# Fitting a minibinder to a charged loop on a nitroreductase

How does a small protein grip a surface that water already solvates well? This site, on a putative NAD(P)H nitroreductase from Bacillales, mixes acidic and basic side chains with exposed prolines and aromatic rings. A binder must cover the nonpolar patches while compensating any charged groups it deprives of water.

Target sequence: MTKHTFSEHVIDVIQERRTIKRFKSDSIPVDTIKELLDVAVWAPNHKMREPWRFLLFAGEGRRKLAEAIAADIGKDNKFESGILHNPIQLLVVMEEDPRQAVWDEDFAAVSALVQNFMLAAWSKGIGTFWVTKPFLYSPKFRKCLGIQPGEKVIGMIYAGYPDVIPESRSRTPVADKLTLIDK

Starting binder sequence: MPYDPRDERFQERVFERAVNDGFELNEERLRRFVDWFFRKMDVEDPRDRREIRRVFRRFLRRYQRR

Co-folded model of the target and the binder:
Amino acid sequence: MTKHTFSEHVIDVIQERRTIKRFKSDSIPVDTIKELLDVAVWAPNHKMREPWRFLLFAGEGRRKLAEAIAADIGKDNKFESGILHNPIQLLVVMEEDPRQAVWDEDFAAVSALVQNFMLAAWSKGIGTFWVTKPFLYSPKFRKCLGIQPGEKVIGMIYAGYPDVIPESRSRTPVADKLTLIDK
Amino acid sequence: MPYDPRDERFQERVFERAVNDGFELNEERLRRFVDWFFRKMDVEDPRDRREIRRVFRRFLRRYQRR
């Protein structure tokens, strides 16, 4: 019986979530990932633009992601085993806007979505690892996966049951970064 | 501050961002990129579209020489 419990209380989930780099090989049902995304899309987003879409890689489909990475950096690269060993990869894609102010709003919305996804996953015992490596911005990688002009890959997220849960690392007290203006 | 789709400095900033995000430097991808630009900026006038395509094609050629 494990003593590691995934909190249903939102504050506990926020503080207890860890980036998980080592996953068990156990599969996660695709429907579970879909449910987590249905929760994650409740991120605030200006004018309900919902400027996101997803590529979900599972099972043998993970080979397509490995191939896309290899198109940029060659076969037998250091990411290949992680792709094929870990049960889920999620690619998060933002629809861009030429106007930088709109782009900034939408980038914030997609980033909030990713955080929601990671928190919701943690509450169900699922670890995540948000990767932002240079191959995500490679023309060859984008072509392999059908990423269109006017889209930006925000990140690649591994998801799986944790094999190792690292110890927490403290945060700087908020008082050190807070200026109160009440007069 | 208004974003003017006919302003070449604005066009160049958008193109440079696309290159940094992994834009594929070829004519077919440029056509799709400019169509996306027209759609997002609501550019409908054929004269404006022609001029904007010409400017983006110039940017493409410049980046291809790098």
């Amino acid at each position: 019986m494990t003593k590691h419990t995934f909190s249903e209380h939102v504050i506990d989930v926020i503080q207890e979530r860890r980036t998980i780099k080592r996953f068990k090989s156990d599969s996660i049902p695709v429907d579970t990932i879909k449910e987590l995304l249905d929760v994650a899309v409740w991120a605030p987003n200006h004018k309900m633009r919902e400027p996101w879409r997803f590529l979900l890689f599972a099972g043998e489909g993970r080979r397509k992601l490995a191939e896309a990475i290899a198109a940029d950096i060659g076969k037998d690269n250091k990411f290949e085993s992680g792709i094929l060993h870990n049960p889920i990869q999620l690619l998060v894609v933002m629809e861009e806007d030429p106007r930088q102010a709109v782009w900034d709003e939408d980038f914030a919305a997609v980033s909030a979505l990713v955080q929601n996804f990671m928190l919701a996953a943690w509450s169900k015992g699922i670890g995540t690892f948000w990767v932002t490596k240079p191959f995500l911005y490679s023309p060859k990688f984008r072509k392999c996966l059908g990423i269109q002009p006017g889209e930006k890959v925000i990140g690649m997220i591994y998801a799986g049951y944790p094999d190792v849960i690292p110890e927490s690392r403290s945060r700087t007290p908020v008082a050190d970064k807070l200026t109160l203006i009440d007069k | 501050m208004p974003y003017d789709p006919r302003d070449e400095r604005f066009q160049e900033r958008v193109f440079e961002r696309a290159v940094n995000d992994g834009f594929e430097l070829n004519e077919e991808r440029l056509r799709r990129f400019v169509d996306w630009f027209f759609r997002k900026m609501d550019v409908e006038d054929p004269r404006d579209r022609r001029e904007i395509r010409r400017v983006f094609r110039r940017f493409l050629r410049r980046y291809q020489r790098r």

All structures here, and all verdicts on whether a mutation strengthens, weakens or maintains binding, come from computation rather than measurement.

The 66-residue binder lays two helices against the target's stretch from Glu95 to Gln100. The first presents Phe10, Val14, Arg17 and Asp21. The second presents Trp36, Phe37, Arg39, Lys40 and Met41, and also reaches a neighboring target loop around Pro149. Each trial mutates the best design so far and is compared with it.

## Trial 1: Asp21Glu/Arg29Lys

Asp21Glu/Arg29Lys ranks lower, so the starting design stays. Binder Asp21 forms a salt bridge with target Lys152, and its backbone hydrogen-bonds to target Arg142. The longer glutamate loses both yet remains near the target's negative Glu96. Binder Lys29 only grazes target Pro149, where arginine packed. Both mutations preserve charge, which suggests a problem of geometry, though either could be responsible.

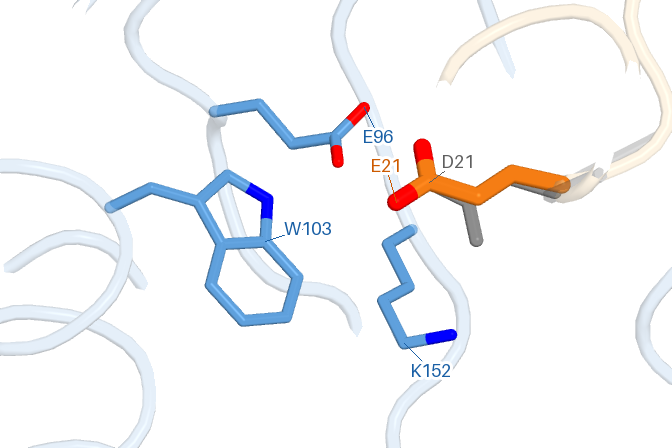
Asp21Glu, with the old side chain in gray, the new one in orange, and target Glu96, Trp103 and Lys152 in blue. Each close-up shows one of several predicted models, with close polar atoms joined by dashes; some don't hold up in repeat predictions, and the text doesn't count them.

## Trial 2: Tyr3Asp/Phe23Leu

Tyr3Asp/Phe23Leu is computed to be favorable, and both loop mutations are kept. Binder Asp3 gives up tyrosine's packing and hydrogen bond with target Ala101 but stays against target Arg99, whose positive charge may suit it. Binder Phe23 scarcely reached target Pro139, whereas Leu23 settles on target Pro149, which binder Phe33 no longer contacts. The gain could reflect charge, repacking or both.

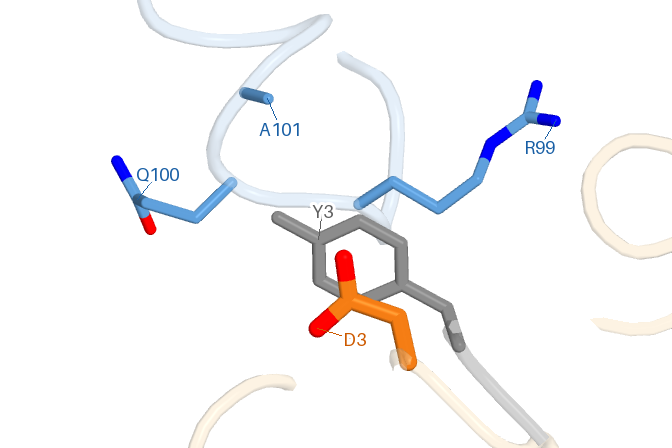
Tyr3Asp beside target Arg99, Gln100 and Ala101.

## Trial 3: Arg32Lys

Arg32Lys ranks about the same and is not adopted. On the binder's second helix, lysine keeps arginine's contact with target Pro149 but loses its hydrogen bond to target Gln148. Meanwhile, binder Arg29 gains a hydrogen bond to the backbone of target Ile147, which may offset the loss.

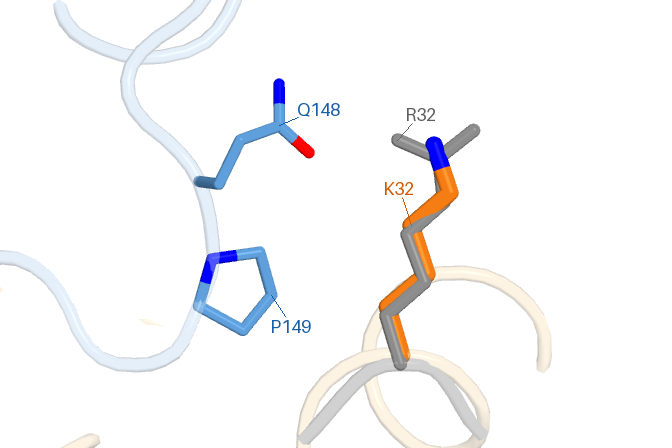
Arg32Lys with target Gln148 and Pro149.

## Trial 4: Arg32Gln

Arg32Gln is predicted to be helpful and is carried forward. Like lysine, glutamine rests against target Pro149 without the hydrogen bond to target Gln148, so the contacts do not explain the gain. One possibility is that this position does better without a positive charge.

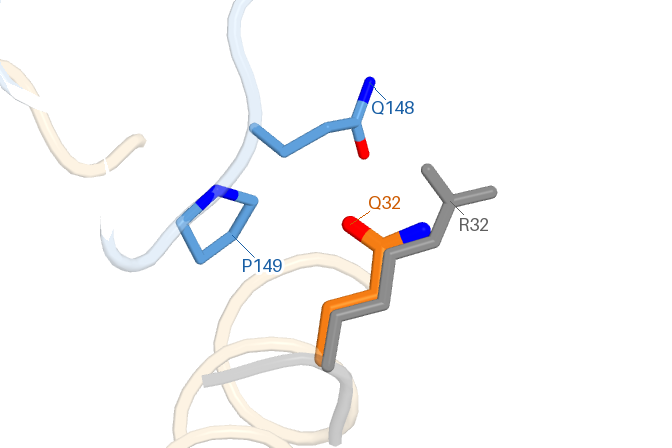
Arg32Gln with target Gln148 and Pro149.

## Trial 5: Phe37Tyr/Arg39His

Phe37Tyr/Arg39His is computed to be unfavorable and is dropped. Either ring at binder position 37 covers target Pro98. Further along the second helix, Arg39 paired with target Glu95, while the shorter, mostly neutral histidine finds no lasting partner. That lost salt bridge is a plausible cause, but tyrosine's added hydroxyl could also carry a cost.

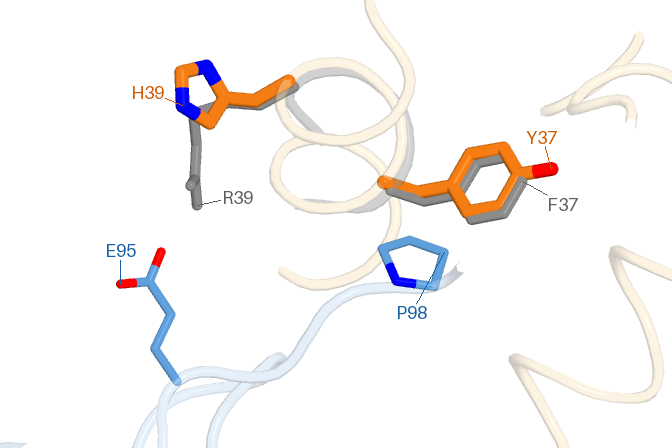
Phe37Tyr/Arg39His near target Glu95 and Pro98.

## Trial 6: Asp21Val/Glu24Leu

With Asp21Val/Glu24Leu, the design ranks far lower, and neither mutation stays. Binder Val21 touches target Tyr137 but forfeits aspartate's links to target Arg142 and Lys152, while binder Leu24 leaves target Pro139. Other contacts shift too: binder Arg17 loses its salt bridge to target Glu96, Leu23 comes off target Pro149, and Arg29 approaches the like charge of target Arg142. The pair seems to disturb how the binder sits.

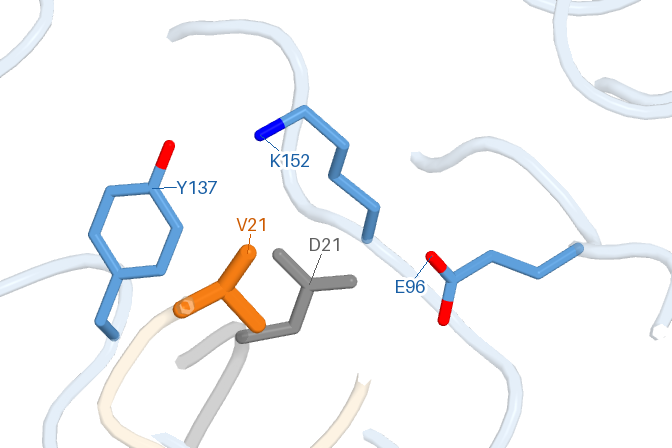
Asp21Val among target Glu96, Tyr137 and Lys152.

## Trial 7: Gly22Asn/Lys40Pro

Gly22Asn/Lys40Pro is predicted to be very harmful and is discarded. The variant cannot be placed reliably on the target, so its contacts are unknown. Binder Lys40 had bridged to target Glu95 and lain against target Pro98. Proline removes that charge and, lacking a backbone NH, tends to disrupt helices. Replacing binder Gly22, which only skimmed the target, might also strain its loop.

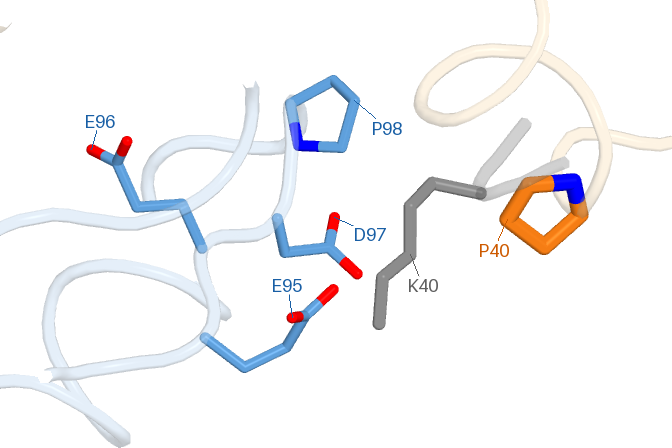
Lys40Pro, superimposed on the earlier design's pose, with target Glu95, Glu96, Asp97 and Pro98.

## Trial 8: Glu24Ala/Arg29Glu

Glu24Ala/Arg29Glu ranks higher and becomes the best design so far. Binder Ala24 merely brushes target Pro139, where glutamate packed, and binder position 29 makes only glancing contact before and after. The contacts offer no clear explanation. Arg29 lay near target Lys143, so reversing its charge may ease repulsion, but the two mutations' effects cannot be separated.

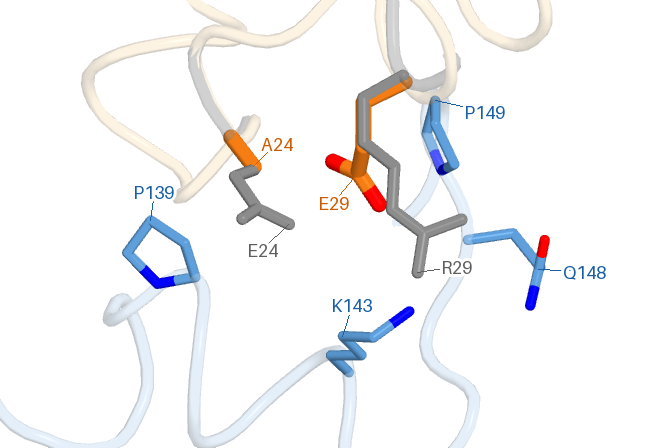
Glu24Ala/Arg29Glu with target Pro139, Lys143, Gln148 and Pro149.

## Trial 9: Arg17Asn/Gly22Phe

Arg17Asn/Gly22Phe is computed to be strongly unfavorable and is set aside. Binder Arg17 engages the target through a salt bridge to Glu96, hydrogen bonds to Gln100 and the Asp97 backbone, and packing against Trp103. The short asparagine keeps none of these. Binder Phe22 trades glycine's backbone hydrogen bond with target Arg142 for contact with target Pro149, which binder Leu23 vacates. New salt bridges from binder Arg39 and Lys40 to target Glu95 and Asp97 apparently cannot compensate.

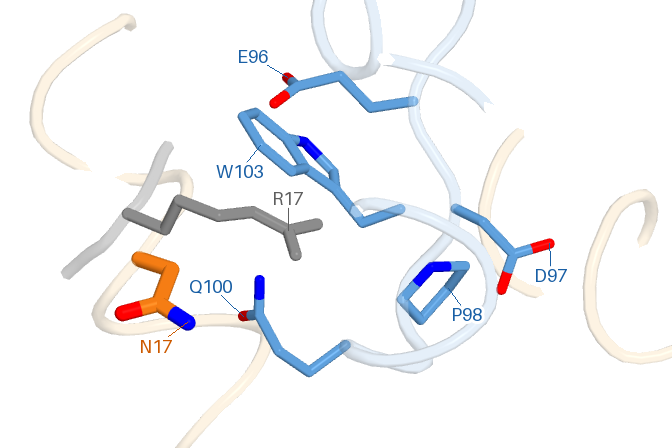
Arg17Asn facing target Glu96, Asp97, Pro98, Gln100 and Trp103.

## Trial 10: Arg17Glu/Phe37Lys

Arg17Glu/Phe37Lys ranks far lower and is not kept. No dependable binding arrangement emerges, leaving only the old contacts as a guide. Glutamate would put a negative charge where binder Arg17 paired with target Glu96, and lysine would replace the nonpolar ring covering target Pro98 with a charged chain. Either could be costly.

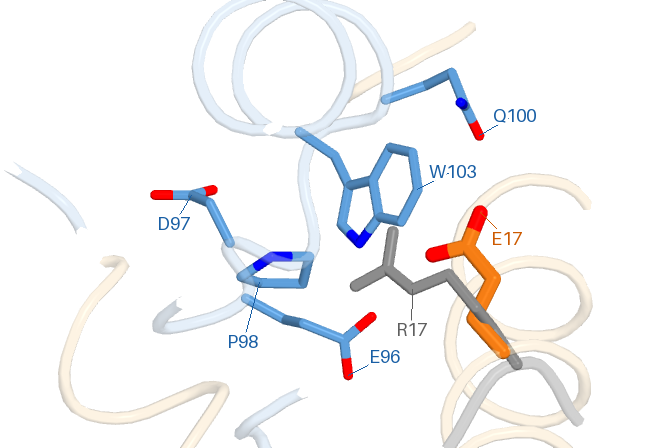
Arg17Glu with target Glu96, Asp97, Pro98, Gln100 and Trp103.

## Trial 11: Arg17Gln/Glu29Thr

Arg17Gln/Glu29Thr is predicted to be severely harmful and is rejected. Again the binder's placement is uncertain. Glutamine can hydrogen-bond but lacks arginine's reach and its charge for pairing with target Glu96. Since binder Glu29 hardly met target Pro149, losing Arg17 is the likelier cause, although this trial does not isolate it.

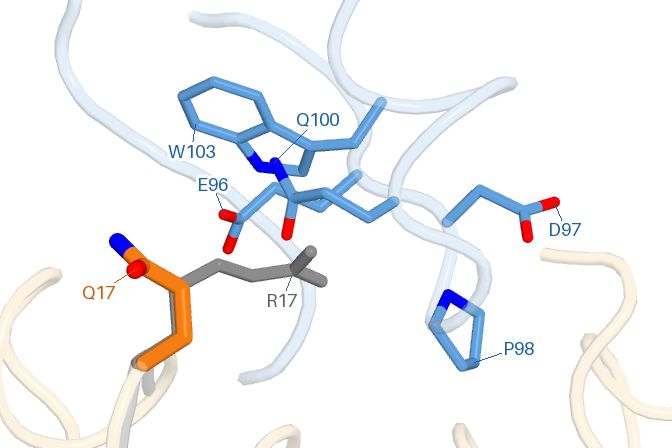
Arg17Gln, overlaid on the earlier design's pose, with target Glu96, Asp97, Pro98, Gln100 and Trp103.

## Trial 12: Met41Glu

On its own, Met41Glu is computed to be highly unfavorable, so methionine stays. From the binder's second helix, Met41 lies against target Pro98 and Arg99, whereas the variant yields no trustworthy complex. A nearby arginine might seem to invite an acid, but the likely need is nonpolar packing, since a carboxylate pressed against proline would shed water for little return.

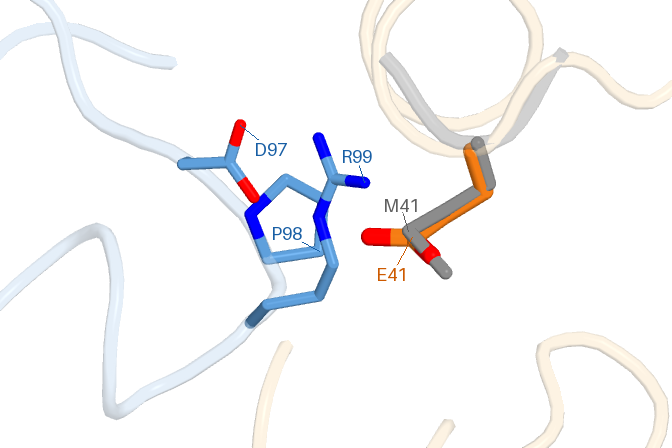
Met41Glu, placed on the earlier design's pose, with target Asp97, Pro98 and Arg99.

## Trial 13: Asp21Ser/Met41Asn

Asp21Ser/Met41Asn ranks far lower and is dropped. Binder Ser21 retains the backbone hydrogen bond to target Arg142 and still touches target Lys152, but without a salt bridge. Binder Asn41 reaches target Pro98 and loses target Arg99. A polar residue at position 41 may again be the trouble, though serine could contribute.

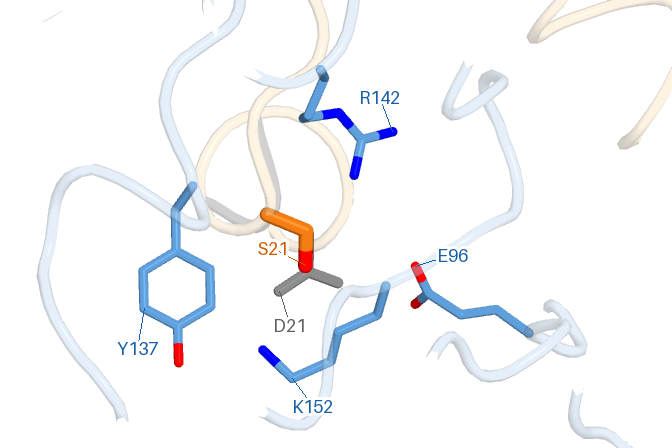
Asp21Ser among target Glu96, Tyr137, Arg142 and Lys152.

## Trial 14: Lys40His

Lys40His is predicted to be harmless but no improvement, so lysine remains. Histidine preserves the packing against target Glu95 and Pro98. It exchanges lysine's salt bridge to Glu95 and backbone hydrogen bond to target Arg99 for hydrogen bonds to target Glu95 and Asp97, apparently an even trade.

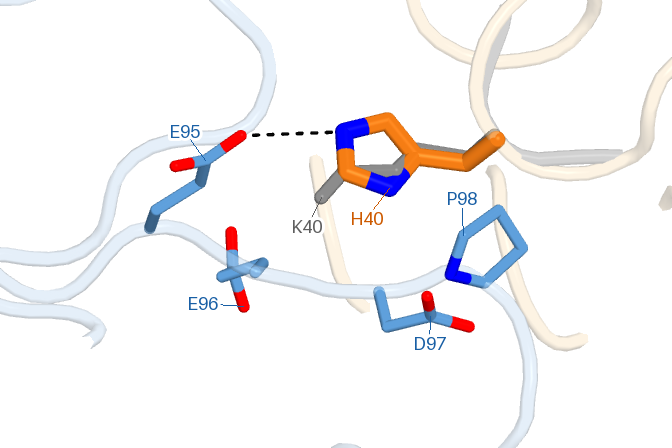
Lys40His beside target Glu95, Glu96, Asp97 and Pro98.

## Trial 15: Asp21Tyr

Asp21Tyr is computed to be roughly neutral and is not adopted. Binder Tyr21 loses the salt bridge to target Lys152 but keeps the backbone hydrogen bond to target Arg142 and spreads across target Trp103, Tyr137 and Lys152. It also removes a like charge near target Glu96, while binder Arg39 gains a salt bridge to target Glu95. These gains may balance the lost ion pair.

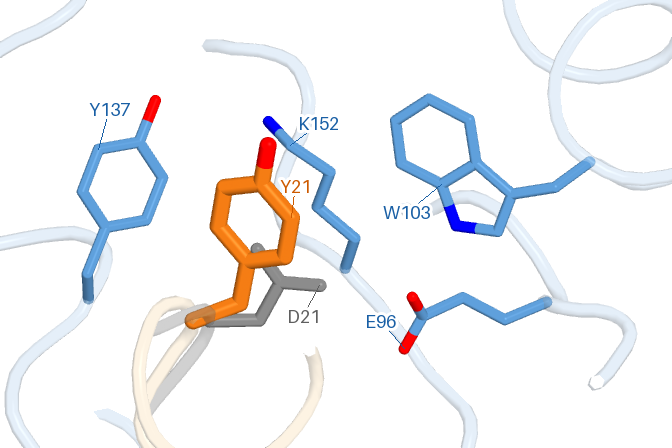
Asp21Tyr with target Glu96, Trp103, Tyr137 and Lys152.

## The resulting design

The best design overall comes from trial 8. It carries Tyr3Asp/Phe23Leu/Glu24Ala/Arg29Glu/Arg32Gln, ranks far higher than the start, and has a confidently predicted interface.

Its sequence: MPDDPRDERFQERVFERAVNDGLALNEEELRQFVDWFFRKMDVEDPRDRREIRRVFRRFLRRYQRR

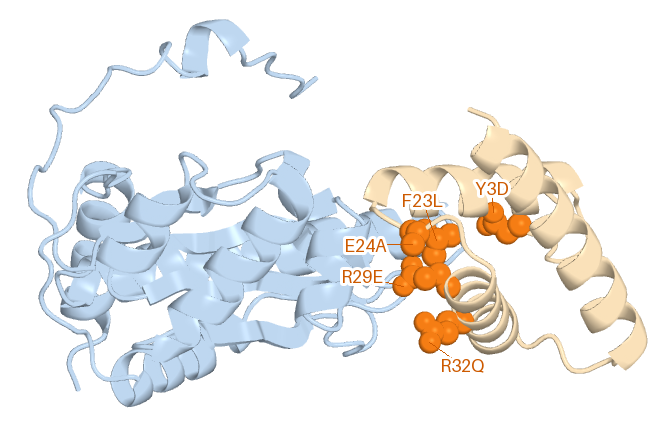
The whole final complex, with the target in pale blue, the binder in pale orange, and side chains that differ from the start as orange spheres.

## What this target wants from a binder

The predictions favor a nonpolar cradle around target Pro98, built from binder Phe10, Val14, Trp36, Phe37 and Met41, with Trp36 also hydrogen-bonding to the backbone of target Glu96. Of these, only Met41 is tested alone, and an acid there is predicted to be very harmful.

Around the cradle, they favor well-placed polar partners. Binder position 17 appears to need arginine's length and charge to engage target Glu96, Asp97, Gln100 and Trp103. Every replacement ranks far lower, although each comes with a second mutation. Binder position 40 accepts lysine or histidine facing target Glu95. Position 21 accepts aspartate or tyrosine, both of which contact target Lys152 and preserve the backbone hydrogen bond to target Arg142.

At the rim, the favored design sets Leu23 and a neutral Gln32 against target Pro149 and Asp3 against target Arg99, and includes Ala24 and Glu29. Only Gln32 is individually shown to improve the prediction.

The predictions argue against charged or small polar residues in the cradle and against losing Arg17. On the evidence of paired mutations, they also discourage proline in the binder's second helix, glutamate or valine at position 21, and replacing Gly22, whose backbone hydrogen-bonds to target Arg142 in the best design.